# Changing a minibinder against an HTH hxlR-type domain-containing protein

The target is an HTH hxlR-type domain-containing protein.

Target sequence: MGVTLSDESLPYRHGIHEAMGALSGQWVTAVLASLTARPMTYSKLLEHINRTEERLGWVTHERPLRQKVLTDTLHRMQRDGLVVKIDRPSTFGSTWYQLTPMGRSLLRALLPLAKWAEDHRGELSRARAAHAAGKPADGVSPDSR

Starting binder sequence: MSKLDEAISLAERALSGGGSGFLAFLLIVPSENIDDVDDPEIRAELEEMQRELLRIFRSSRRR

Folding the sequences together gives this model.
Amino acid sequence: MGVTLSDESLPYRHGIHEAMGALSGQWVTAVLASLTARPMTYSKLLEHINRTEERLGWVTHERPLRQKVLTDTLHRMQRDGLVVKIDRPSTFGSTWYQLTPMGRSLLRALLPLAKWAEDHRGELSRARAAHAAGKPADGVSPDSR
Amino acid sequence: MSKLDEAISLAERALSGGGSGFLAFLLIVPSENIDDVDDPEIRAELEEMQRELLRIFRSSRRR
């Protein structure tokens, strides 16, 4: 058999659960989005994310992205194969980050999910409000919380 | 009116209505960069993403 499925990935992950894990973290999607057009240095990426959040009024995140958080986020995204560091020959000491093809594919795969979320925004809000008021959302009995 | 200005306006309205911050962020970045991207394959990808995101936000706005 010349085609190898990763045996490691079959026993230890459920495809959708692995994708959700790779997207975990408050800033992963902001990093994916910011790198779609071009590689960025660490400082440019940090600045771009915070500038865009400021432009949007900080509705998603209540605080600026801090360097430690970005560093940790990039490290996890590298582990997951979503971004790579690149060294450009003309920039001494600068580290650039770039989306991998898998990272681009993951971002594109989020568009249908994002459409679903927008289509159901009112329903989600109403369900969450009903749960907070002690009403069952649908078909689930609140036993112990 | 530029596509970036439209994207920002749509993103702000979606967020005011409780919309997804991820979608708002994702709409702005392609709109901001399309004219500056040299790689034609990446530019085409950004244009396709922008079109799809604008469709999503415009349909949400009607609500």

All structures and shifts in binding here are computed from predicted interfaces, and none is measured.

## Mutant 1: V29T

The V29T mutant is predicted to bind worse than the starting design, which remains the running best. Val29, in the binder's second helix, rests against the target's Ala33, Ser34 and His48. Threonine has nearly the same shape but trades a methyl for a hydroxyl, which may be costly to bury. The mutant cannot be placed reliably on the target, so its contacts are unknown.

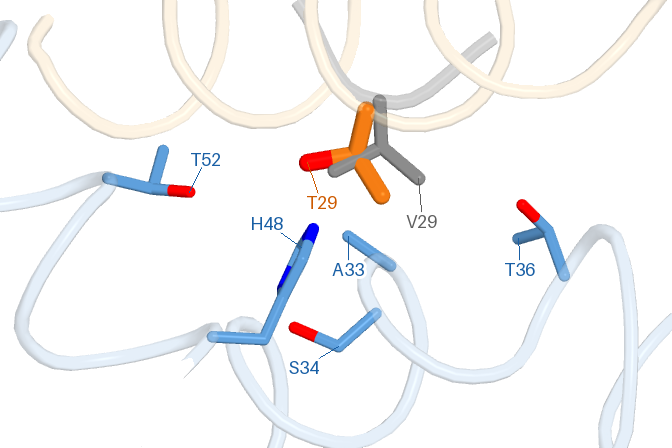
V29T near target Ala33, Ser34 and His48, with the old side chain gray, the new one orange and target residues blue. In every panel, a dashed line is a polar contact in that particular model; some don't hold up in repeat predictions, and the text doesn't count them.

## Mutant 2: L23Q, A24L, E45K

Carrying L23Q, A24L and E45K, the binder is expected to be far weaker than the running best. Before the changes, Leu23 lies against target Ala114 and Glu118, Ala24 meets target Leu56, and Glu45 forms a salt bridge with target Arg104. No dependable arrangement emerges afterwards. Losing a hydrophobic side chain and setting lysine opposite arginine could both hurt, but their effects cannot be separated.

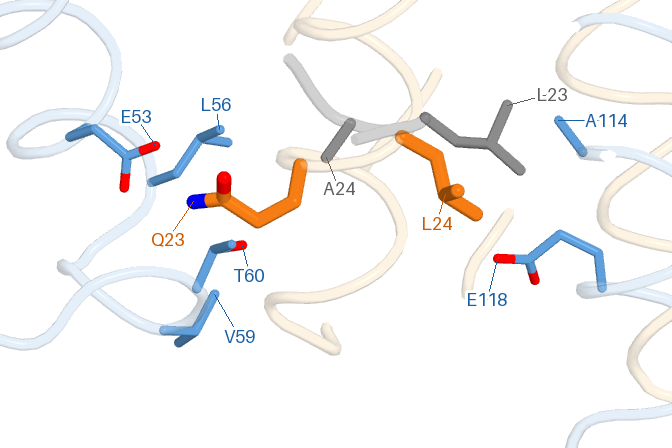
A24L and L23Q, laid onto the earlier design's pose, near target Leu56, Ala114 and Glu118.

## Mutant 3: L15V, E32D, L46Y

With L15V, E32D and L46Y in place, the binder underperforms the running best in the prediction, and its position becomes uncertain. Originally Leu15 covers target Leu56 and Val59, Glu32 pairs with target Arg55, and Leu46 touches target Ala37. Valine and aspartate may be too short to reach those partners, while tyrosine may be too bulky.

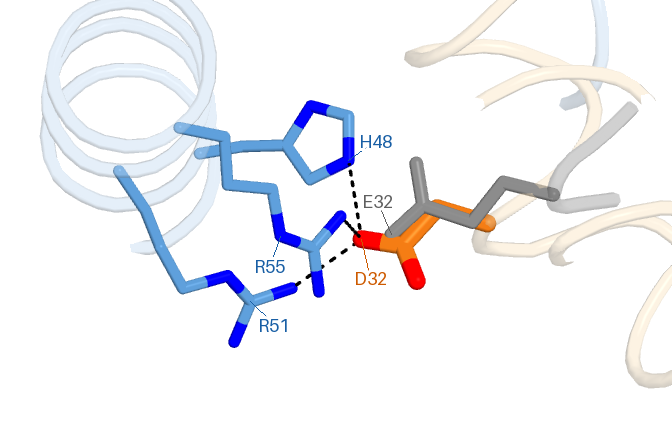
E32D near target His48, Arg51 and Arg55.

## Mutant 4: G17V, G21N, V37I

Against the target, the mutant with G17V, G21N and V37I is predicted to perform worse than the running best. In the starting design, Gly17 makes a backbone hydrogen bond to target Arg121, Gly21 grazes target Thr60, and the loop residue Val37 sits on target Ala37. Each change adds bulk, so crowding is possible, but there is no trustworthy structure to check.

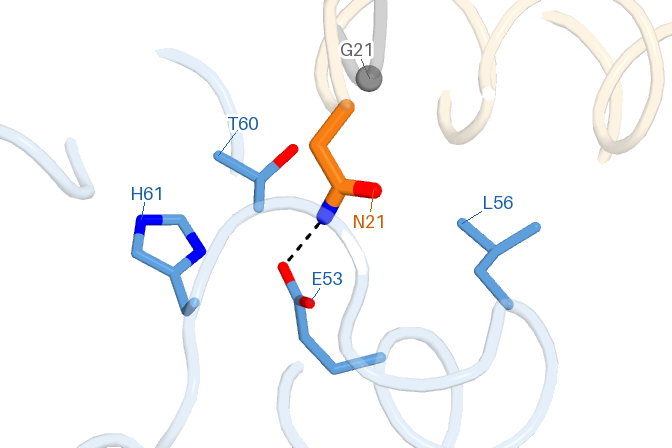
G21N near target Glu53, Leu56, Thr60 and His61.

## Mutant 5: G17K, V29T, I34A

The model says G17K, V29T and I34A together weaken the interface. Binder Ile34 has no lasting target contact to lose, and the complex is too uncertain to show what becomes of the contacts at positions 17 and 29. V29T is unfavorable alone and could account for the result, so we learn little about its companions.

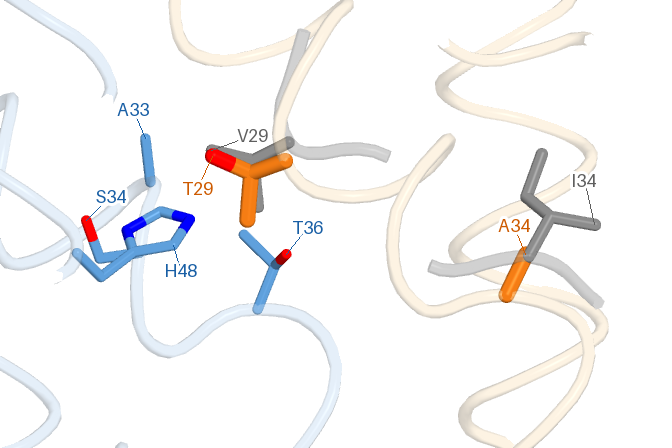
V29T and I34A with target Ala33, Ser34, Thr36 and His48.

## Mutant 6: E12R

As for E12R, it is predicted to bind the target better, and it becomes the running best. Glu12, in the binder's first helix, has no consistent partner. Arginine hydrogen-bonds to the backbone of target Arg55 and leans on target Leu56. Its long aliphatic stem and hydrogen-donating tip seem to suit this spot, enough to outweigh binder Phe25 losing touch with target Ala33.

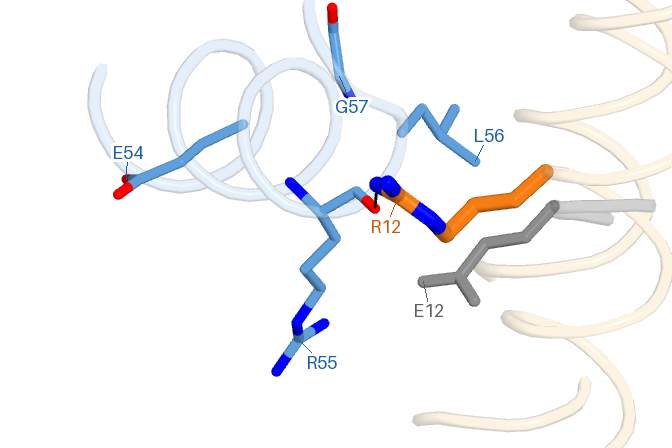
E12R near target Glu54, Arg55, Leu56 and Gly57.

## Mutant 7: L15R, E45W, I56D

Carrying L15R, E45W and I56D, the binder is modelled as weaker than the running best. Arg15 keeps target Val59 but gives up target Leu56. Trp45 exchanges the salt bridge to target Arg104 for contact with target Leu111. Asp56 loses the hold that isoleucine has on target Lys115 and Glu118, perhaps repelled by the glutamate. Any of these losses could contribute.

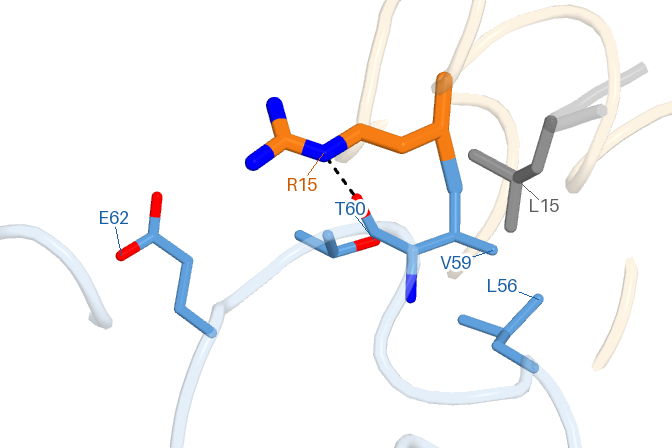
L15R near target Leu56, Val59, Thr60 and Glu62.

## Mutant 8: I8L, G17K, M49I

With I8L, G17K and M49I in place, the binder is predicted to outperform the running best, and all three are carried forward. Leu8 settles against target Arg55, which isoleucine only brushes. Position 17, by now only skimming target Arg121, regains its backbone hydrogen bond as lysine. Ile49 touches target Leu107 more lightly than methionine does. The contacts suggest that the gain lies in the first helix, although no change is tested alone.

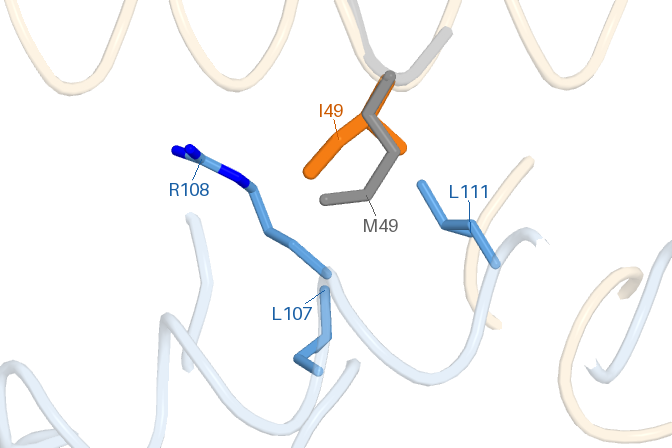
M49I near target Leu107, Arg108 and Leu111.

## Mutant 9: L4P, G19A, F25Q

The mutant with L4P, G19A and F25Q performs far worse than the running best in the calculation. Binder Phe25 nestles among target Ala30, Ala33, Ile49, Thr52, Glu53 and Leu56, and glutamine retains only Ala30 and Thr52. A polar amide is probably a poor substitute for a ring in this largely hydrophobic pocket. Pro4 loses a faint contact with target Arg55 and may share the blame, while Ala19 stays as peripheral as glycine.

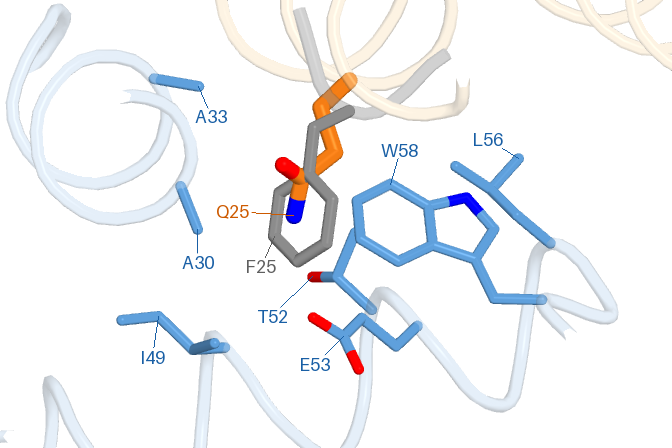
F25Q among target Ala30, Ala33, Ile49, Thr52, Glu53 and Leu56.

## Mutant 10: A11Y, R12Q

The model says A11Y and R12Q greatly weaken the interface, leaving no reliable docked position. The changes remove the arginine that bonds to the backbone of target Arg55 and put a large ring where Ala11 just reaches target Leu56. Glutamine's shorter reach, crowding by tyrosine, or both may be responsible.

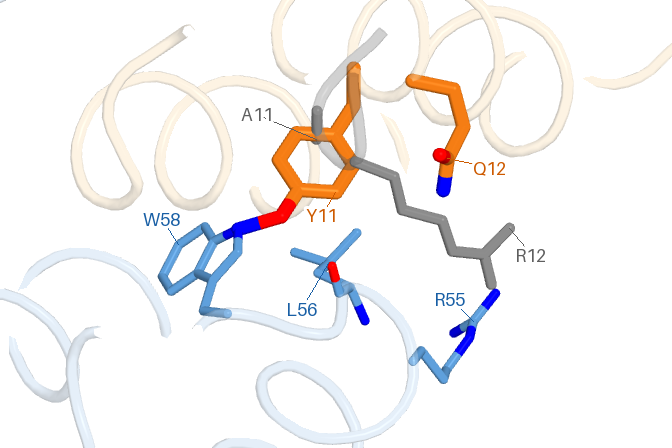
A11Y and R12Q near target Arg55, Leu56 and Trp58.

## Mutant 11: V29T, N33Y

For V29T with N33Y, the prediction is worse binding. Thr29 sits closer to the target than valine and hydrogen-bonds to its His48. Asn33 touches target Ala37 and bonds to Arg38, whereas Tyr33 lies against target Arg38, Met40 and His48 and bonds to His48 and Arg51. Meanwhile, binder Glu32 loses its bond to His48, and binder Ile28 leaves target Leu56. New hydrogen bonds may bring little when they displace existing ones.

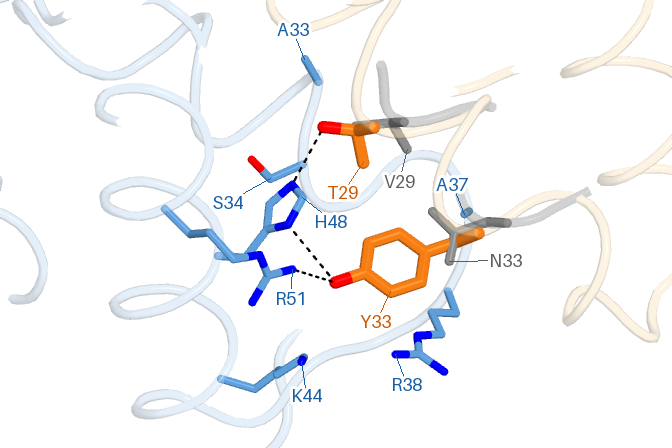
N33Y and V29T near target Ser34, Arg38, His48 and Arg51.

## Mutant 12: L53A, R55E, S60A

Carrying L53A, R55E and S60A in its third helix, the binder is expected to be stronger than the running best, and replaces it. Ala60 rests on target Glu118, which serine scarcely reaches, and binder Phe57 joins it there. Ala53 gives up a marginal contact with target Leu111, and the binder's position 55 has no steady partner before or after. The helix may seat better, but no single change can take the credit.

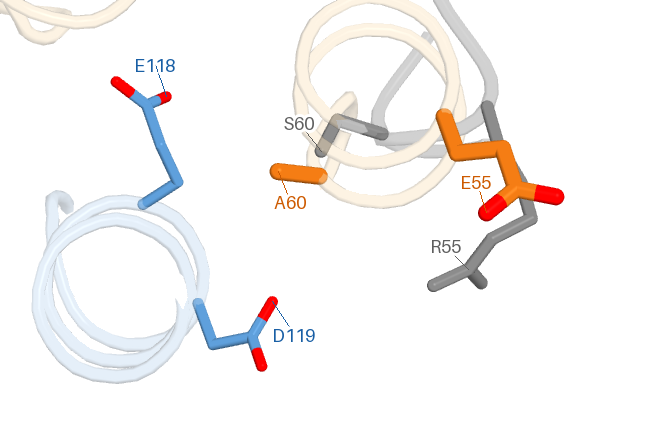
S60A and R55E with target Glu118 and Asp119.

## Mutant 13: I28V, N33F

With I28V and N33F in place, the modelled binder outperforms the running best, and both changes are kept. Phe33 gives up asparagine's hydrogen bond to target Arg38 but spreads across target Ala37, Arg38, Met40 and His48. Val28 loses isoleucine's contact with target Thr52 and only skims Leu56. The ring's broad packing is a plausible source of the gain. Tyrosine in mutant 11 comes with V29T, so the two rings cannot be compared fairly.

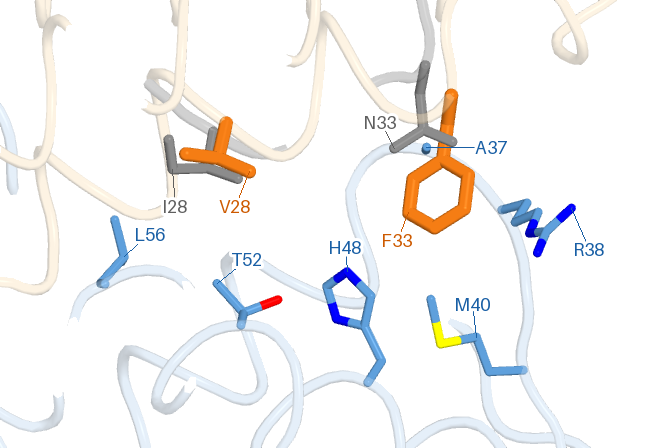
N33F and I28V near target Ala37, Arg38, Met40, His48, Thr52 and Leu56.

## Mutant 14: S59K

Against the target, S59K is predicted to perform on par with the running best, and it is not kept. Binder Ser59 hydrogen-bonds to target Lys115, while lysine finds no lasting partner. The bond seems to be worth little, as is common where water can take a partner's place.

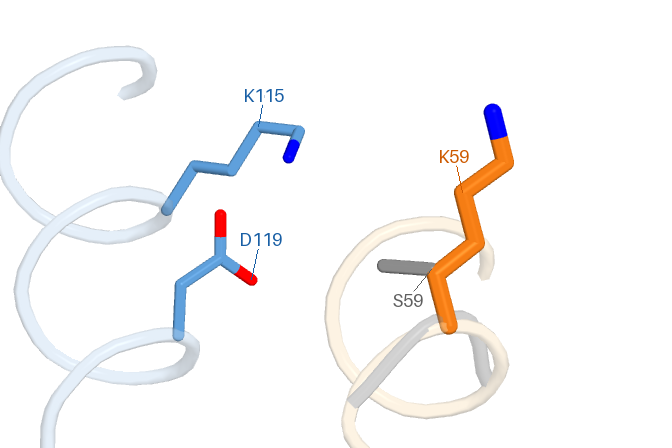
S59K near target Lys115 and Asp119.

## Mutant 15: L4P, V29T

The model says L4P and V29T weaken the interface severely. Pro4 loses leucine's light touch on target Arg55. Thr29 presses closer to target Ser34 and His48 than valine does, bonding to the histidine, and binder Glu32 again loses its own bond there. This repetition suggests competition for His48. Binder Phe25 and Ile42 also slip off target Ala33 and Ala37, respectively.

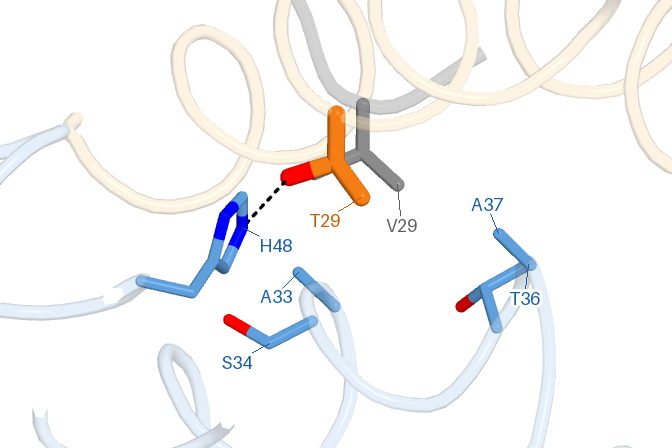
V29T near target Ala33, Ser34, Ala37 and His48.

## Mutant 16: G19A, V37E

The mutant combining G19A and V37E is computed to bind worse than the running best. Ala19 remains at the fringe, near target Glu118. Glu37 trades valine's contact with target Ala37 for a salt bridge to target Arg38, and binder Ile42 also leaves Ala37. The charge pair may not repay the lost nonpolar contact.

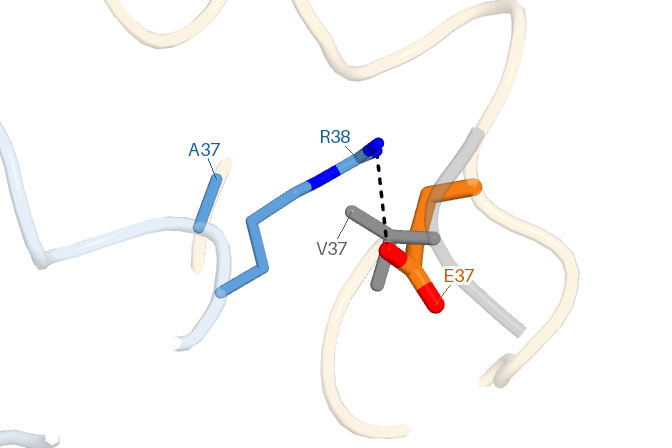
V37E near target Ala37 and Arg38.

## Mutant 17: L23N, A24Y, E45Q

Carrying L23N, A24Y and E45Q, the binder is predicted to be much weaker than the running best. Asn23 keeps target Ala114 but loses Glu118, and Gln45 touches target Arg104 without the salt bridge. Tyr24 gains firmer contact with target Leu56 and a bond to Glu118. Yet binder Lys17 and Ser20 lose their backbone bonds to target Arg121 and Glu118, suggesting that the changes displace the neighboring loop.

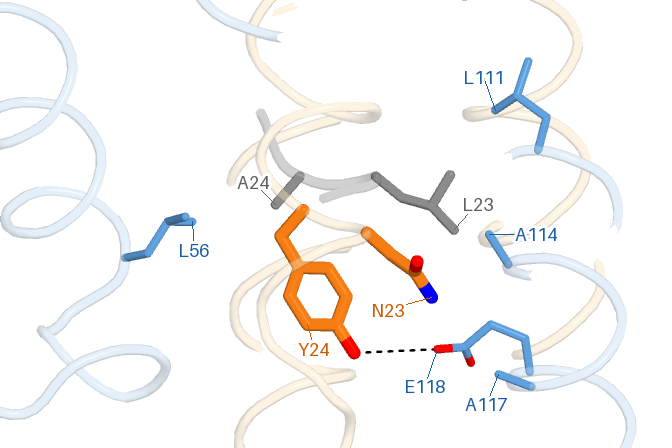
L23N and A24Y near target Leu56, Ala114 and Glu118.

## Mutant 18: V37E

With V37E alone in place, the binder is expected to underperform the running best. The salt bridge to target Arg38 forms again, while binder positions 37 and 42 let go of target Ala37 and Phe33 leaves target His48. This change could therefore explain mutant 16 without G19A, and nonpolar packing appears more valuable here than a charge pair.

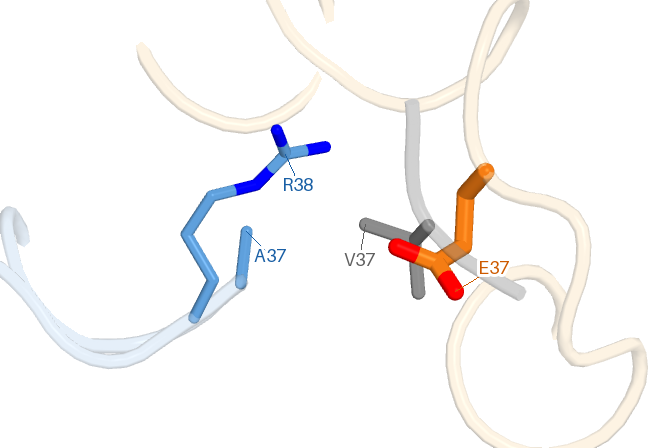
V37E beside target Ala37 and Arg38.

## Mutant 19: L4P

Against the target, L4P is predicted to perform worse than the running best. Only a glancing contact with target Arg55 disappears, so the contacts hardly explain the result. Proline lacks a backbone amide hydrogen and may unsettle the binder's first helix, a cost that could also contribute in mutants 9 and 15.

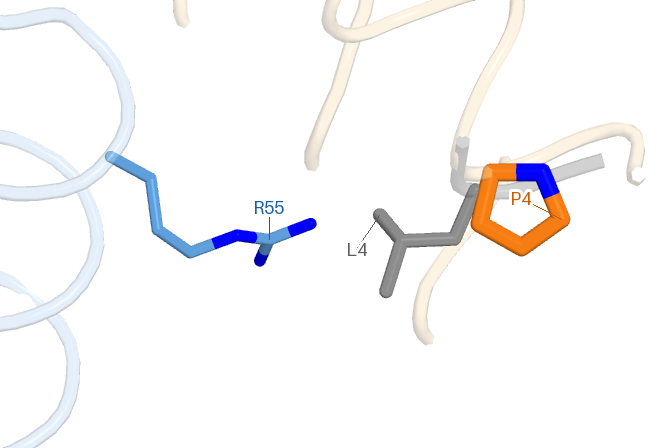
L4P near target Arg55.

## The final design and what the target wants

The overall best is mutant 13, which carries I8L, E12R, G17K, I28V, N33F, M49I, L53A, R55E and S60A. It is predicted to bind far better than the start, with a confidently modelled interface.

Final binder sequence: MSKLDEALSLARRALSKGGSGFLAFLLVVPSEFIDDVDDPEIRAELEEIQREALEIFRSARRR

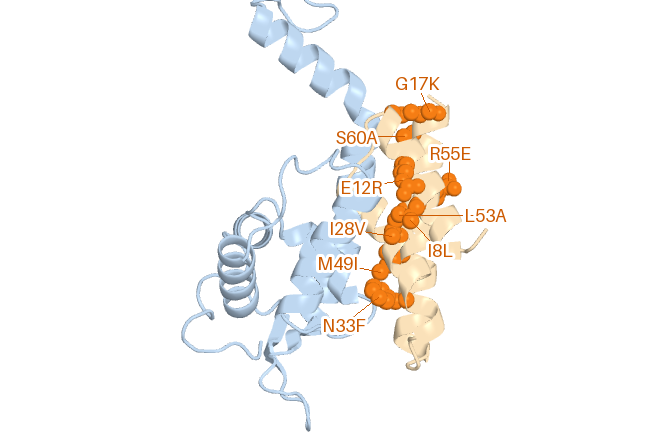
The whole final complex, with the target pale blue, the binder pale orange and side chains that differ from the start as orange spheres.

The predictions favor a hydrophobic face on the binder's second helix. Phe25 fills the pocket between target Ala30 and Leu56, while Phe22, Leu23 and Leu26 cover the target's surface from Leu107 to Glu118. Phe33 adds a ring beside target Arg38 and Met40. Valine is preferred to threonine at binder position 29, and to glutamate at loop position 37.

On the first helix, they favor arginine at 12, reaching the backbone of target Arg55, flanked by leucines at 8 and 15. On the third, nonpolar Ile56 and Phe57 rest against target Glu118. Binder glutamates complement the target's arginines: Glu32 meets Arg51 and Arg55, Glu45 meets Arg104, and Glu48 and Glu52 meet Arg108. Many of these positions are changed only in groups, or never, so their individual worth is inferred.

The predictions argue against proline at binder position 4 and, less directly, against polar replacements at 15, 23, 25 and 56 or removing the negative charge at 45. They also disfavor gaining a hydrogen bond or salt bridge at the expense of established contacts around target His48 and Ala37.